Designing an antibody Fv against a polyhydroxyalkanoic acid system protein

The binder covers a patch of helices, strands and loops on the polyhydroxyalkanoic acid system protein from Pseudomonadota, a surface that mixes charged, polar and hydrophobic side chains. All structures and binding outcomes here are computed, not measured.

Target sequence: MSIEQTTINLGDEYDNALRDALRAVLLNNKAMGVDTSWGIGGSQEIAMSKVRLGDGLITIESETYIGLTISGPKQIVEKLAEEVRKELNPSSD

Starting Fv: VH: QVQLQQSGPRLVRPSQTLSLTCAISGDSITAEGREWSWIRQSPSRGLEWLGRTVFFFFPHNDYAVSVKSRITVNPDTSRNQFTLQLNSVTPEDTALYYCARADVSGSGFYIAYWGQGTLVTVSS VL: QSALTQPASVSGSPGQSITISCTGTSSDIGYYDYVSWYQQHPDKAPKVLLYDVSKRASGVSSRFSGSKSGNTASLTISGLQAEDQADYHCSSLARNQRWVFGGGTKLTVL

Backbone model:
């Protein structure tokens, strides 16, 4: 049985509050970094990190004009995306 | 054994830049789950977190709102060290300055290691 | 002014228990549960006692315990000993992911 994969665009790659929220969510879920690379493709900056959450592998990409995305097993990625939204809007309760 | 060794001048004139260096041994500045911070202590303000440099999950720096316009924390991965630059200092910046490693992982969130401290006096 | 409020001083006799409070805004201490406590003896750097509200750092006596209710965290030291005389600092990760500290508490063991 294969695990369904998905990609969610969380927002703008230069949004510091969003980047802080994602980092907090990953740390709260005990994410462990596996691989990180940073580069420039022409006039665009690209960063990629692979993190492990339990048995799942999540790819985080930050790319100029594309945004900040997370990719991986659908249930994990959707859970992380919702937690990021909560982190950004805690008073919405 | 993790050690944080500080260096830099102990007397700085008003309006000049305070610069301190923290050398890391027994650990890597790029290690996951670590933040490399500067914290200062004074009788009037107690402990005050100033800022950090961090390499996970992507490199970035964050600074306390109170000093954001004047502070830079720079990593030097080739020398396994990081620096504090605080511009336009006044006597209010006189304090005991610490570099520190904060652990921010699934194992806990706390300031795990502190440098020896550098007492910096800002005066004419 | 410190973001977190601690009593300036507390005292107790050997064998007694004392509690040090640490209070802030919901943004500064109520948002996350990442409260840590540090012991600082004269002329030394602070040393972590507790983290994540109630977890003891390696080598820290079970006489030290922590709790948090709402926007107030507490450090309790039971069975006070002369060596416990020191300054105690609370810290929290604020909502904006910046560390904030209390003003510190001087504990005197009489």
């Amino acid at each position: 049985m294969s695990i369904e994969q998905t990609t969610i665009n969380l927002g703008d790659e230069y949004d510091n509050a969003l980047r802080d929220a994602l980092r907090a969510v990953l740390l709260n879920n005990k994410a462990m970094g596996v691989d990180t690379s940073w580069g420039i493709g022409g006039s665009q900056e690209i960063a990629m990190s692979k993190v492990r959450l339990g048995d799942g592998l999540i790819t985080i990409e930050s790319e100029t004009y594309i945004g900040l995305t997370i990719s991986g097993p659908k249930q994990i990625v959707e859970k992380l995306a919702e937690e990021v939204r909560k982190e950004l809007n805690p008073s919405s309760d | 054994q993790v050690q944080l060794q500080q260096s830099g001048p102990r007397l700085v004139r008003p309006s000049q830049t305070l610069s301190l260096t923290c050398a890391i041994s027994g650990d890597s500045i790029t290690a996951e789950g670590r933040e490399w911070s500067w914290i200062r202590q004074s009788p009037s303000r107690g402990l005050e977190w100033l800022g950090r440099t961090v390499f996970f999950f992507f490199p970035h720096n964050d600074y306390a709102v109170s000093v954001k316009s004047r502070i830079t924390v720079n990593p030097d991965t080739s020398r396994n060290q990081f620096t504090l630059q605080l511009n336009s200092v006044t006597p209010e910046d006189t304090a005991l300055y610490y570099c520190a490693r904060a652990d921010v992982s699934g194992s806990g969130f706390y300031i795990a290691y502190w440098g020896q401290g550098t007492l910096v006096t800002v005066s004419s | 002014q410190s973001a977190l409020t601690q009593p300036a001083s507390v005292s107790g006799s050997p064998g007694q228990s004392i509690t040090i409070s640490c209070t802030g805004t919901s943004s500064d201490i109520g948002y996350y549960d990442y409260v840590s406590w540090y012991q600082q003896h004269p002329d030394k750097a602070p040393k972590v006692l507790l983290y994540d509200v109630s977890k003891r750092a390696s080598g820290v006596s079970s006489r030290f315990s922590g709790s948090k209710s709402g926007n107030t965290a507490s450090l309790t030291i039971s069975g006070l000993q002369a060596e416990d005389q020191a300054d105690y600092h609370c810290s929290s990760l604020a909502r904006n992911q910046r560390w904030v500290f209390g003003g510190g508490t001087k504990l005197t063991v009489l």

Numbering runs sequentially along each chain. Each candidate is built from the working design, initially the starting Fv, and its substitutions carry forward only if it outperforms that design.

What happens with leucine in place of light-chain Tyr32, a CDR-L1 residue that rests against target Glu87 and hydrogen-bonds to it?

Result: The candidate outperforms the start in silico and becomes the working design. Leucine only grazes target Asn28, but light-chain Tyr31 gains a hydrogen bond to that residue and heavy-chain His60 gains one to target Asp20, whose backbone loses its bond to light-chain Gln97. A smaller side chain may let the interface settle differently.

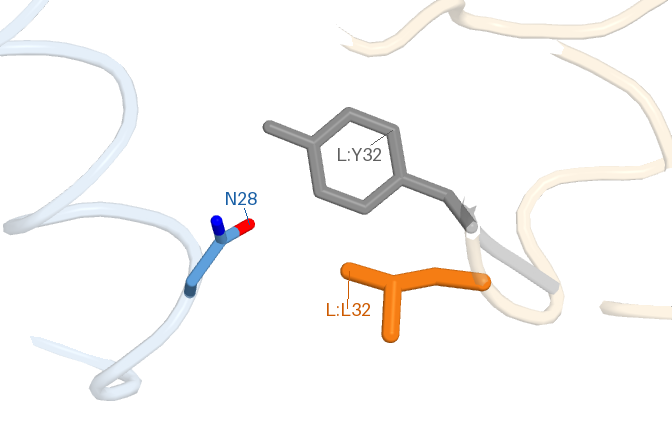
Leucine (orange) in place of light-chain Tyr32 (gray, overlaid on the new pose), with target Asn28 (blue). Only one of the repeated predictions is pictured each time, with dashes for its possible hydrogen bonds; the description keeps to bonds found in a majority of the models.

Heavy-chain Glu32 in CDR-H1 hydrogen-bonds to the backbone of target Gly33, while light-chain Leu32 grazes target Asn28. What follows from arginine in place of Glu32 together with lysine in place of Leu32?

Result: This pair outperforms the working design by a wide margin in silico, and both substitutions carry forward. Arginine lies against target Gly33 and bonds to the backbone there and at Val34, while lysine settles against target Asn28. Long, flexible side chains with polar tips plausibly suit both sites, though this comparison cannot divide the credit.

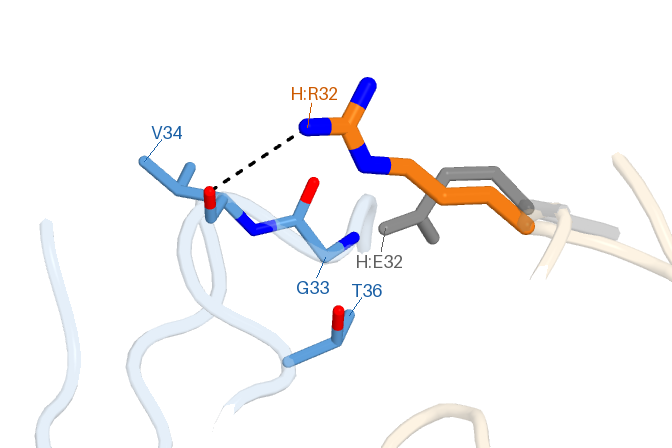
Arginine in place of heavy-chain Glu32, with target Gly33, Val34 and Thr36.

How does aspartate fare in place of heavy-chain Gly33, a CDR-H1 residue without a lasting target contact?

Result: It ties with the working design in silico. Aspartate merely brushes the target's own Gly33, probably too lightly to matter.

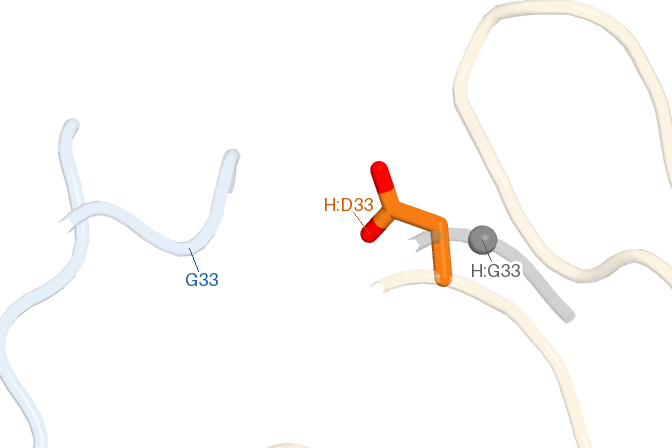
Aspartate in place of heavy-chain Gly33, with target Gly33.

Heavy-chain Phe57 in CDR-H2 nestles among target Leu26, Leu27, Ala31 and Val51, its backbone bonded to target Ser49. What about proline in place of Phe57, plus proline in place of light-chain Ala57, which lies off the interface in CDR-L2?

Result: In silico, little changes. The heavy-chain proline keeps the backbone bond and meets target Arg23 and Leu26, while the light-chain proline makes no lasting contact. Heavy-chain Phe56 now reaches target Leu26 and Val51, perhaps compensating for the lost ring.

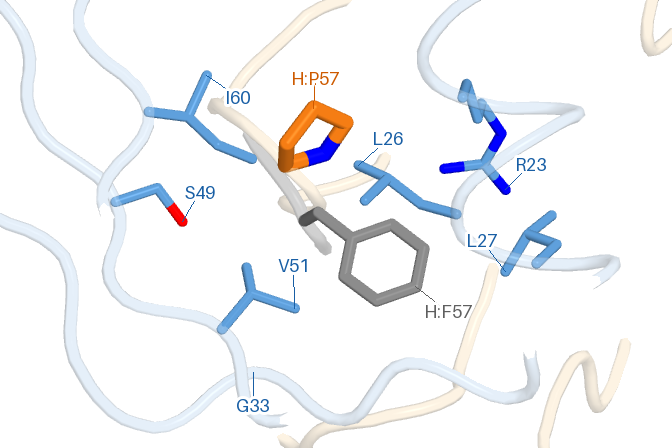
Proline in place of heavy-chain Phe57, with target residues including Arg23, Leu26, Ser49 and Val51.

What comes of threonine in place of heavy-chain Asp103, a CDR-H3 residue with no consistent target contact?

Result: The candidate underperforms severely in silico. Threonine makes no consistent contact either, yet the binder sits differently. Aspartate may support the loop's shape, but the contacts do not explain the loss.

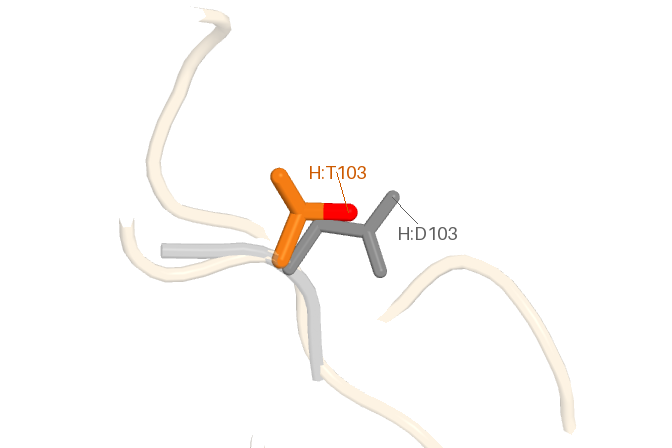
Threonine in place of heavy-chain Asp103, with the earlier binder overlaid on the new pose.

In CDR-H2, heavy-chain Val54 skims target Arg23, and heavy-chain Phe57 covers the hydrophobic patch around target Leu26. How does glycine in place of Val54 combine with proline in place of Phe57?

Result: The combination roughly matches the working design in silico. Glycine loses touch with the target, and the salt bridge from light-chain Arg98 to target Asp20 disappears. Proline and heavy-chain Phe56 again share the patch, which may offset those losses.

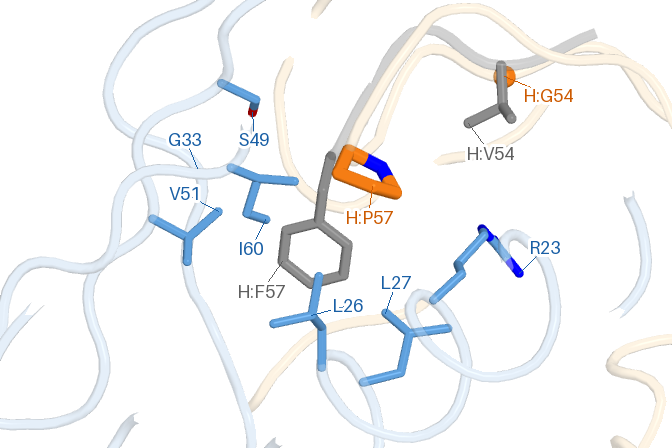
Glycine and proline in place of heavy-chain Val54 and Phe57, with target residues including Arg23, Leu26 and Val51.

What is the effect of glycine in place of heavy-chain Ala102, a CDR-H3 residue that does not engage the target?

Result: Performance stays level in silico. Glycine is also out of contact, so the methyl group seems dispensable.

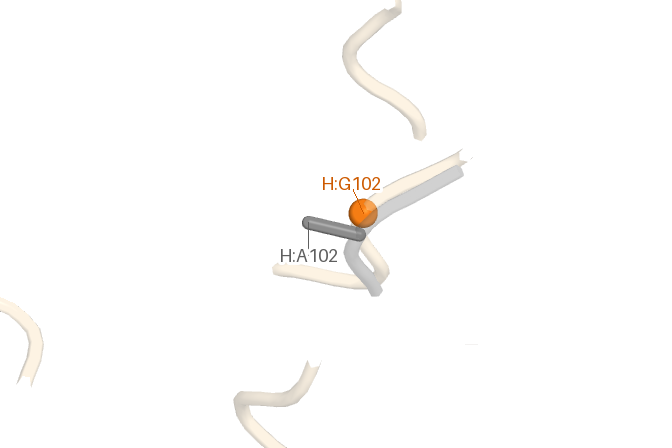
Glycine in place of heavy-chain Ala102.

Heavy-chain Arg52 in CDR-H2 holds its positive charge near that of target Arg23. How does lysine fare in place of Arg52?

Result: Lysine underperforms in silico. The like charges remain close, and although several heavy-chain residues gain contacts with target Arg23, light-chain Gln97 loses packing and light-chain Arg98 loses its salt bridge. This rearrangement may cost more than it returns.

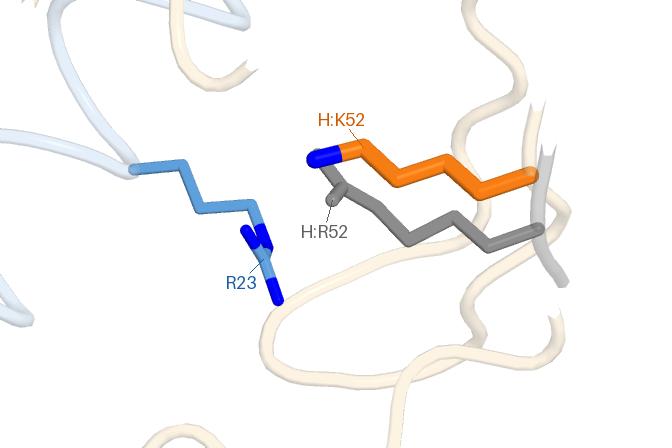
Lysine in place of heavy-chain Arg52, with target Arg23.

What happens with leucine in place of heavy-chain Phe57 on the hydrophobic patch, together with methionine in place of light-chain Arg98, the CDR-L3 partner of target Asp20?

Result: In silico, the pair underperforms. Leucine keeps the backbone bond and contacts target Leu22, Leu26 and Ile60. Neutral methionine cannot keep the salt bridge, and light-chain Arg95 also loses its bridge to target Glu87. Lost charge pairing is a plausible cause, though neither substitution is tested alone.

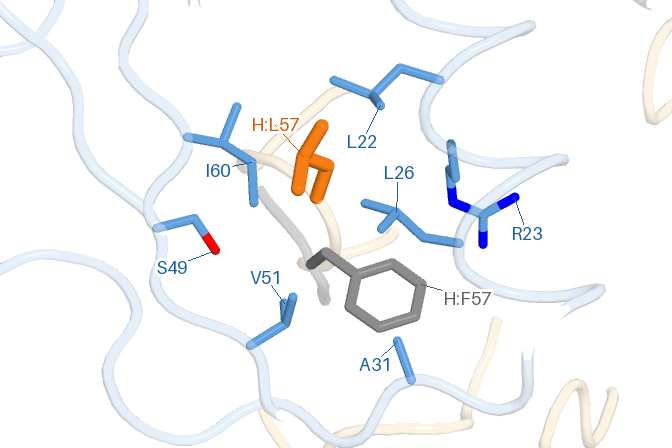
Leucine in place of heavy-chain Phe57, with target residues including Leu22, Leu26, Ser49 and Ile60.

What about isoleucine in place of light-chain Lys32, which lies against target Asn28?

Result: It underperforms heavily in silico. The complex cannot be modelled reliably, so the new contacts are unknown. A branched, nonpolar side chain may fit poorly beside asparagine, but that is conjecture.

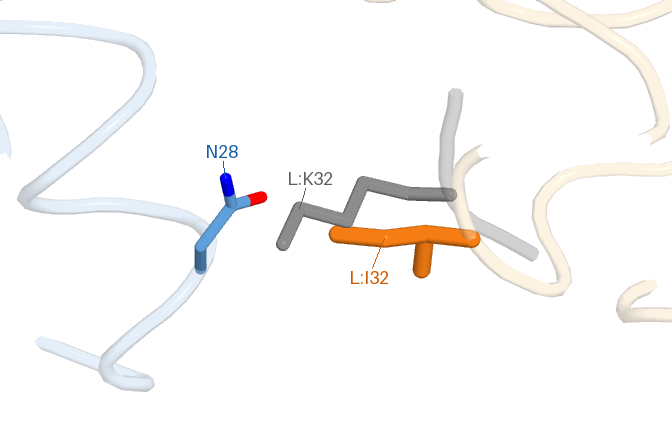
Isoleucine in place of light-chain Lys32, with target Asn28.

Light-chain Arg95 in CDR-L3 forms a salt bridge with target Glu87 and leans on target Pro90. What does lysine do in place of Arg95?

Result: This candidate underperforms in silico. Lysine touches target Glu87 but loses both the bridge and the proline contact, suggesting that arginine's reach and flat tip matter beyond its charge.

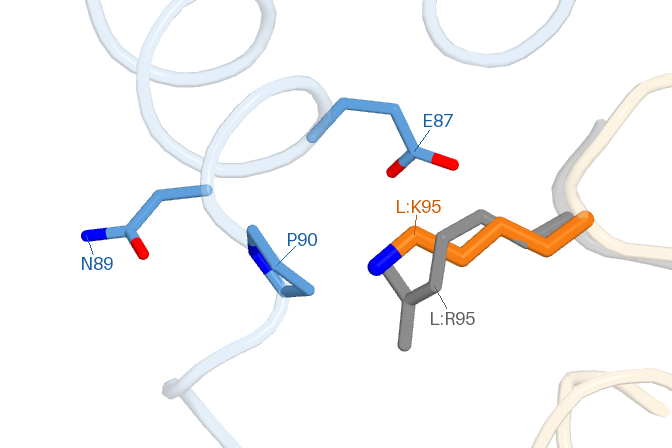
Lysine in place of light-chain Arg95, with target Glu87, Asn89 and Pro90.

How does glutamate fare in place of heavy-chain Pro59, which rests on target Trp38 from CDR-H2?

Result: Glutamate underperforms in silico. It holds no lasting contact, although heavy-chain Phe58 picks up target Leu68. Proline's nonpolar ring probably suits the tryptophan better than a carboxylate does.

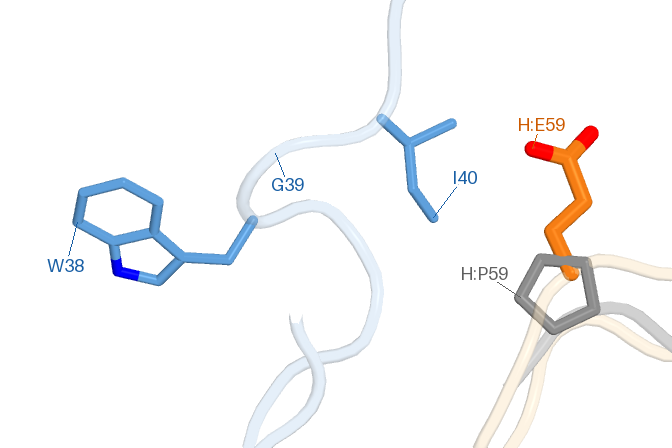
Glutamate in place of heavy-chain Pro59, with target Trp38, Gly39 and Ile40.

What follows from phenylalanine in place of heavy-chain Arg32, which hydrogen-bonds to the target backbone at Gly33 and Val34?

Result: The two are about even in silico. The ring lies against target Met32 and Gly33, so packing apparently can replace the hydrogen bonds.

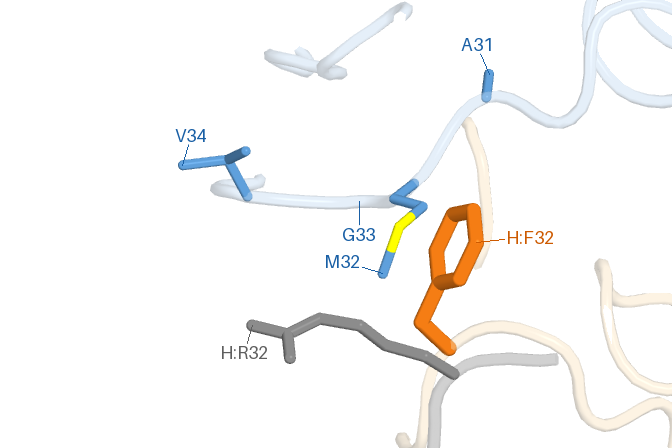
Phenylalanine in place of heavy-chain Arg32, with target Ala31, Met32, Gly33 and Val34.

What about serine in place of heavy-chain Phe55, a CDR-H2 residue that just reaches target Thr36?

Result: No clear difference emerges in silico. Serine gives up that faint contact, which presumably contributes little.

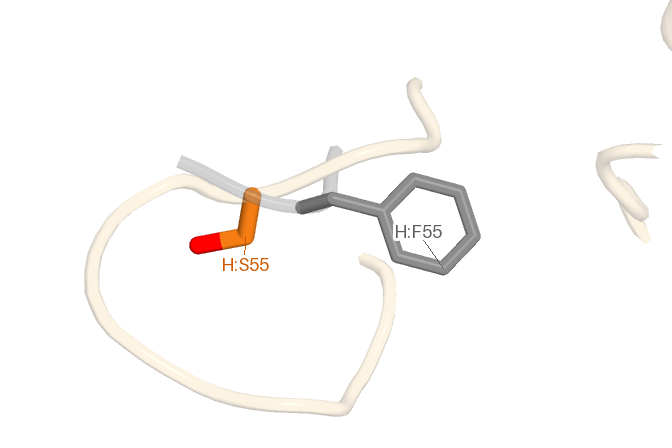
Serine in place of heavy-chain Phe55.

What happens with phenylalanine in place of light-chain Lys32, the CDR-L1 residue touching target Asn28?

Result: In silico, the candidate greatly underperforms. The ring contacts target Ala24, Leu27 and Asn28, and heavy-chain Arg32 gains a salt bridge to target Asp35. However, heavy-chain Glu35 loses its bridge to target Arg23, and light-chain Tyr31 its bond to target Asn28. A bulky ring here may displace neighboring polar contacts, as the original tyrosine perhaps does.

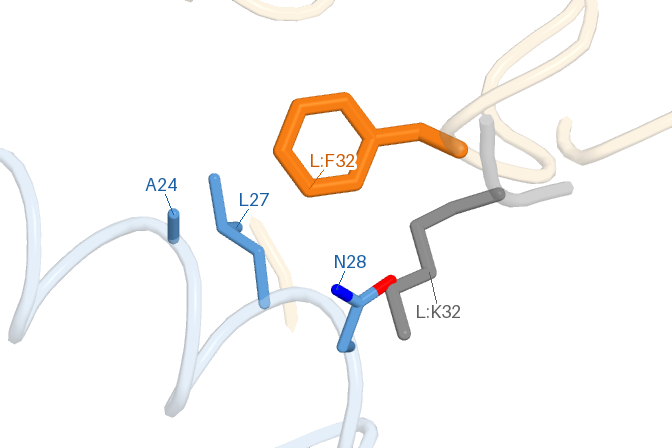
Phenylalanine in place of light-chain Lys32, with the earlier binder overlaid on the new pose beside target Ala24, Leu27 and Asn28.

Heavy-chain Val104 in CDR-H3 grazes target Arg23 and Leu27, while light-chain Gln97 in CDR-L3 lies along target Asp20, Arg23 and Ala24, hydrogen-bonding to the arginine. What comes of tryptophan in place of Val104 with aspartate in place of Gln97?

Result: Together they underperform in silico. Tryptophan contacts target Leu27, Lys30 and Met32 and bonds to the backbone of target Ala31. Aspartate forms a salt bridge with target Arg23 but sits near the negative target Asp20. Repulsion may outweigh the gains, though either substitution could be responsible.

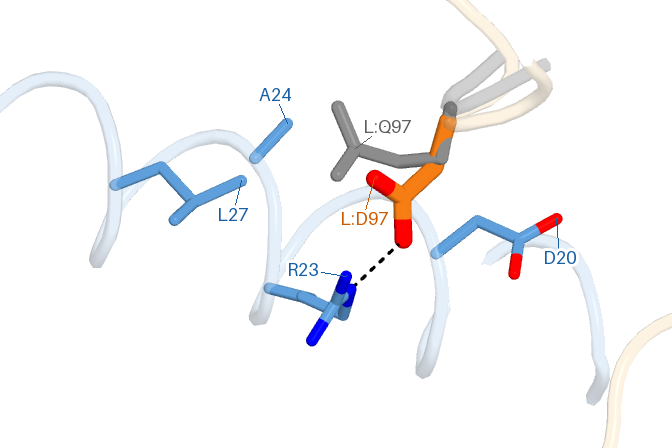
Aspartate in place of light-chain Gln97, with target Asp20, Arg23, Ala24 and Leu27.

How does leucine fare in place of light-chain Tyr34, a CDR-L1 residue hydrogen-bonded to target Asn28?

Result: It underperforms by a large margin in silico. Leucine makes no lasting contact, and light-chain Tyr31 and Lys32 also lose their hold on target Asn28. The tyrosine probably organizes this polar cluster.

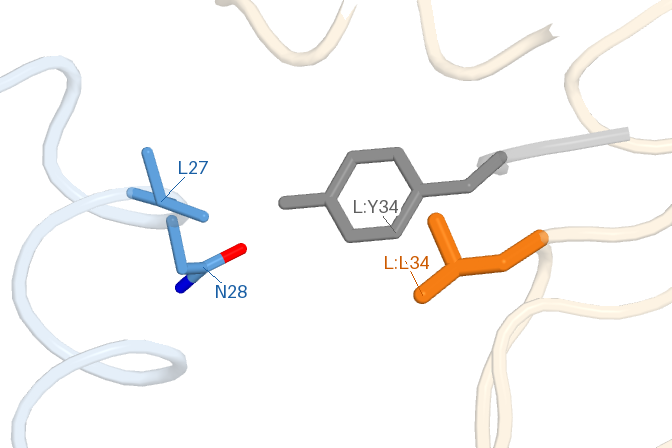
Leucine in place of light-chain Tyr34, with target Leu27 and Asn28.

The best design overall carries arginine in place of heavy-chain Glu32 and lysine in place of light-chain Tyr32. It far outperforms the start in silico, and its interface is predicted with moderate confidence.

Final Fv: VH: QVQLQQSGPRLVRPSQTLSLTCAISGDSITARGREWSWIRQSPSRGLEWLGRTVFFFFPHNDYAVSVKSRITVNPDTSRNQFTLQLNSVTPEDTALYYCARADVSGSGFYIAYWGQGTLVTVSS VL: QSALTQPASVSGSPGQSITISCTGTSSDIGYKDYVSWYQQHPDKAPKVLLYDVSKRASGVSSRFSGSKSGNTASLTISGLQAEDQADYHCSSLARNQRWVFGGGTKLTVL

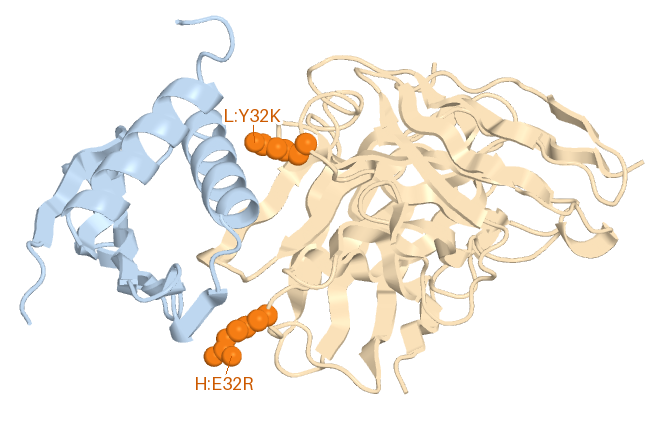
The final complex, with the target pale blue, the binder pale orange and the side chains that differ from the start as orange spheres.

The predictions favor a polar cluster around target Asn28, made of light-chain Tyr31, Lys32 and Tyr34. They also favor light-chain Arg95 against target Glu87 and Pro90, heavy-chain Pro59 against target Trp38, and arginine over lysine at heavy-chain position 52. Paired substitutions suggest, less firmly, keeping neutral Gln97 and positive Arg98 on the light chain near target Asp20. The hydrophobic patch around target Leu26 accepts heavy-chain Phe57, or proline there assisted by heavy-chain Phe56, and heavy-chain position 32 accepts arginine or phenylalanine.

The predictions weigh most heavily against isoleucine or phenylalanine at light-chain position 32, leucine at light-chain position 34, and threonine in place of heavy-chain Asp103, even though that aspartate makes no lasting contact with the target.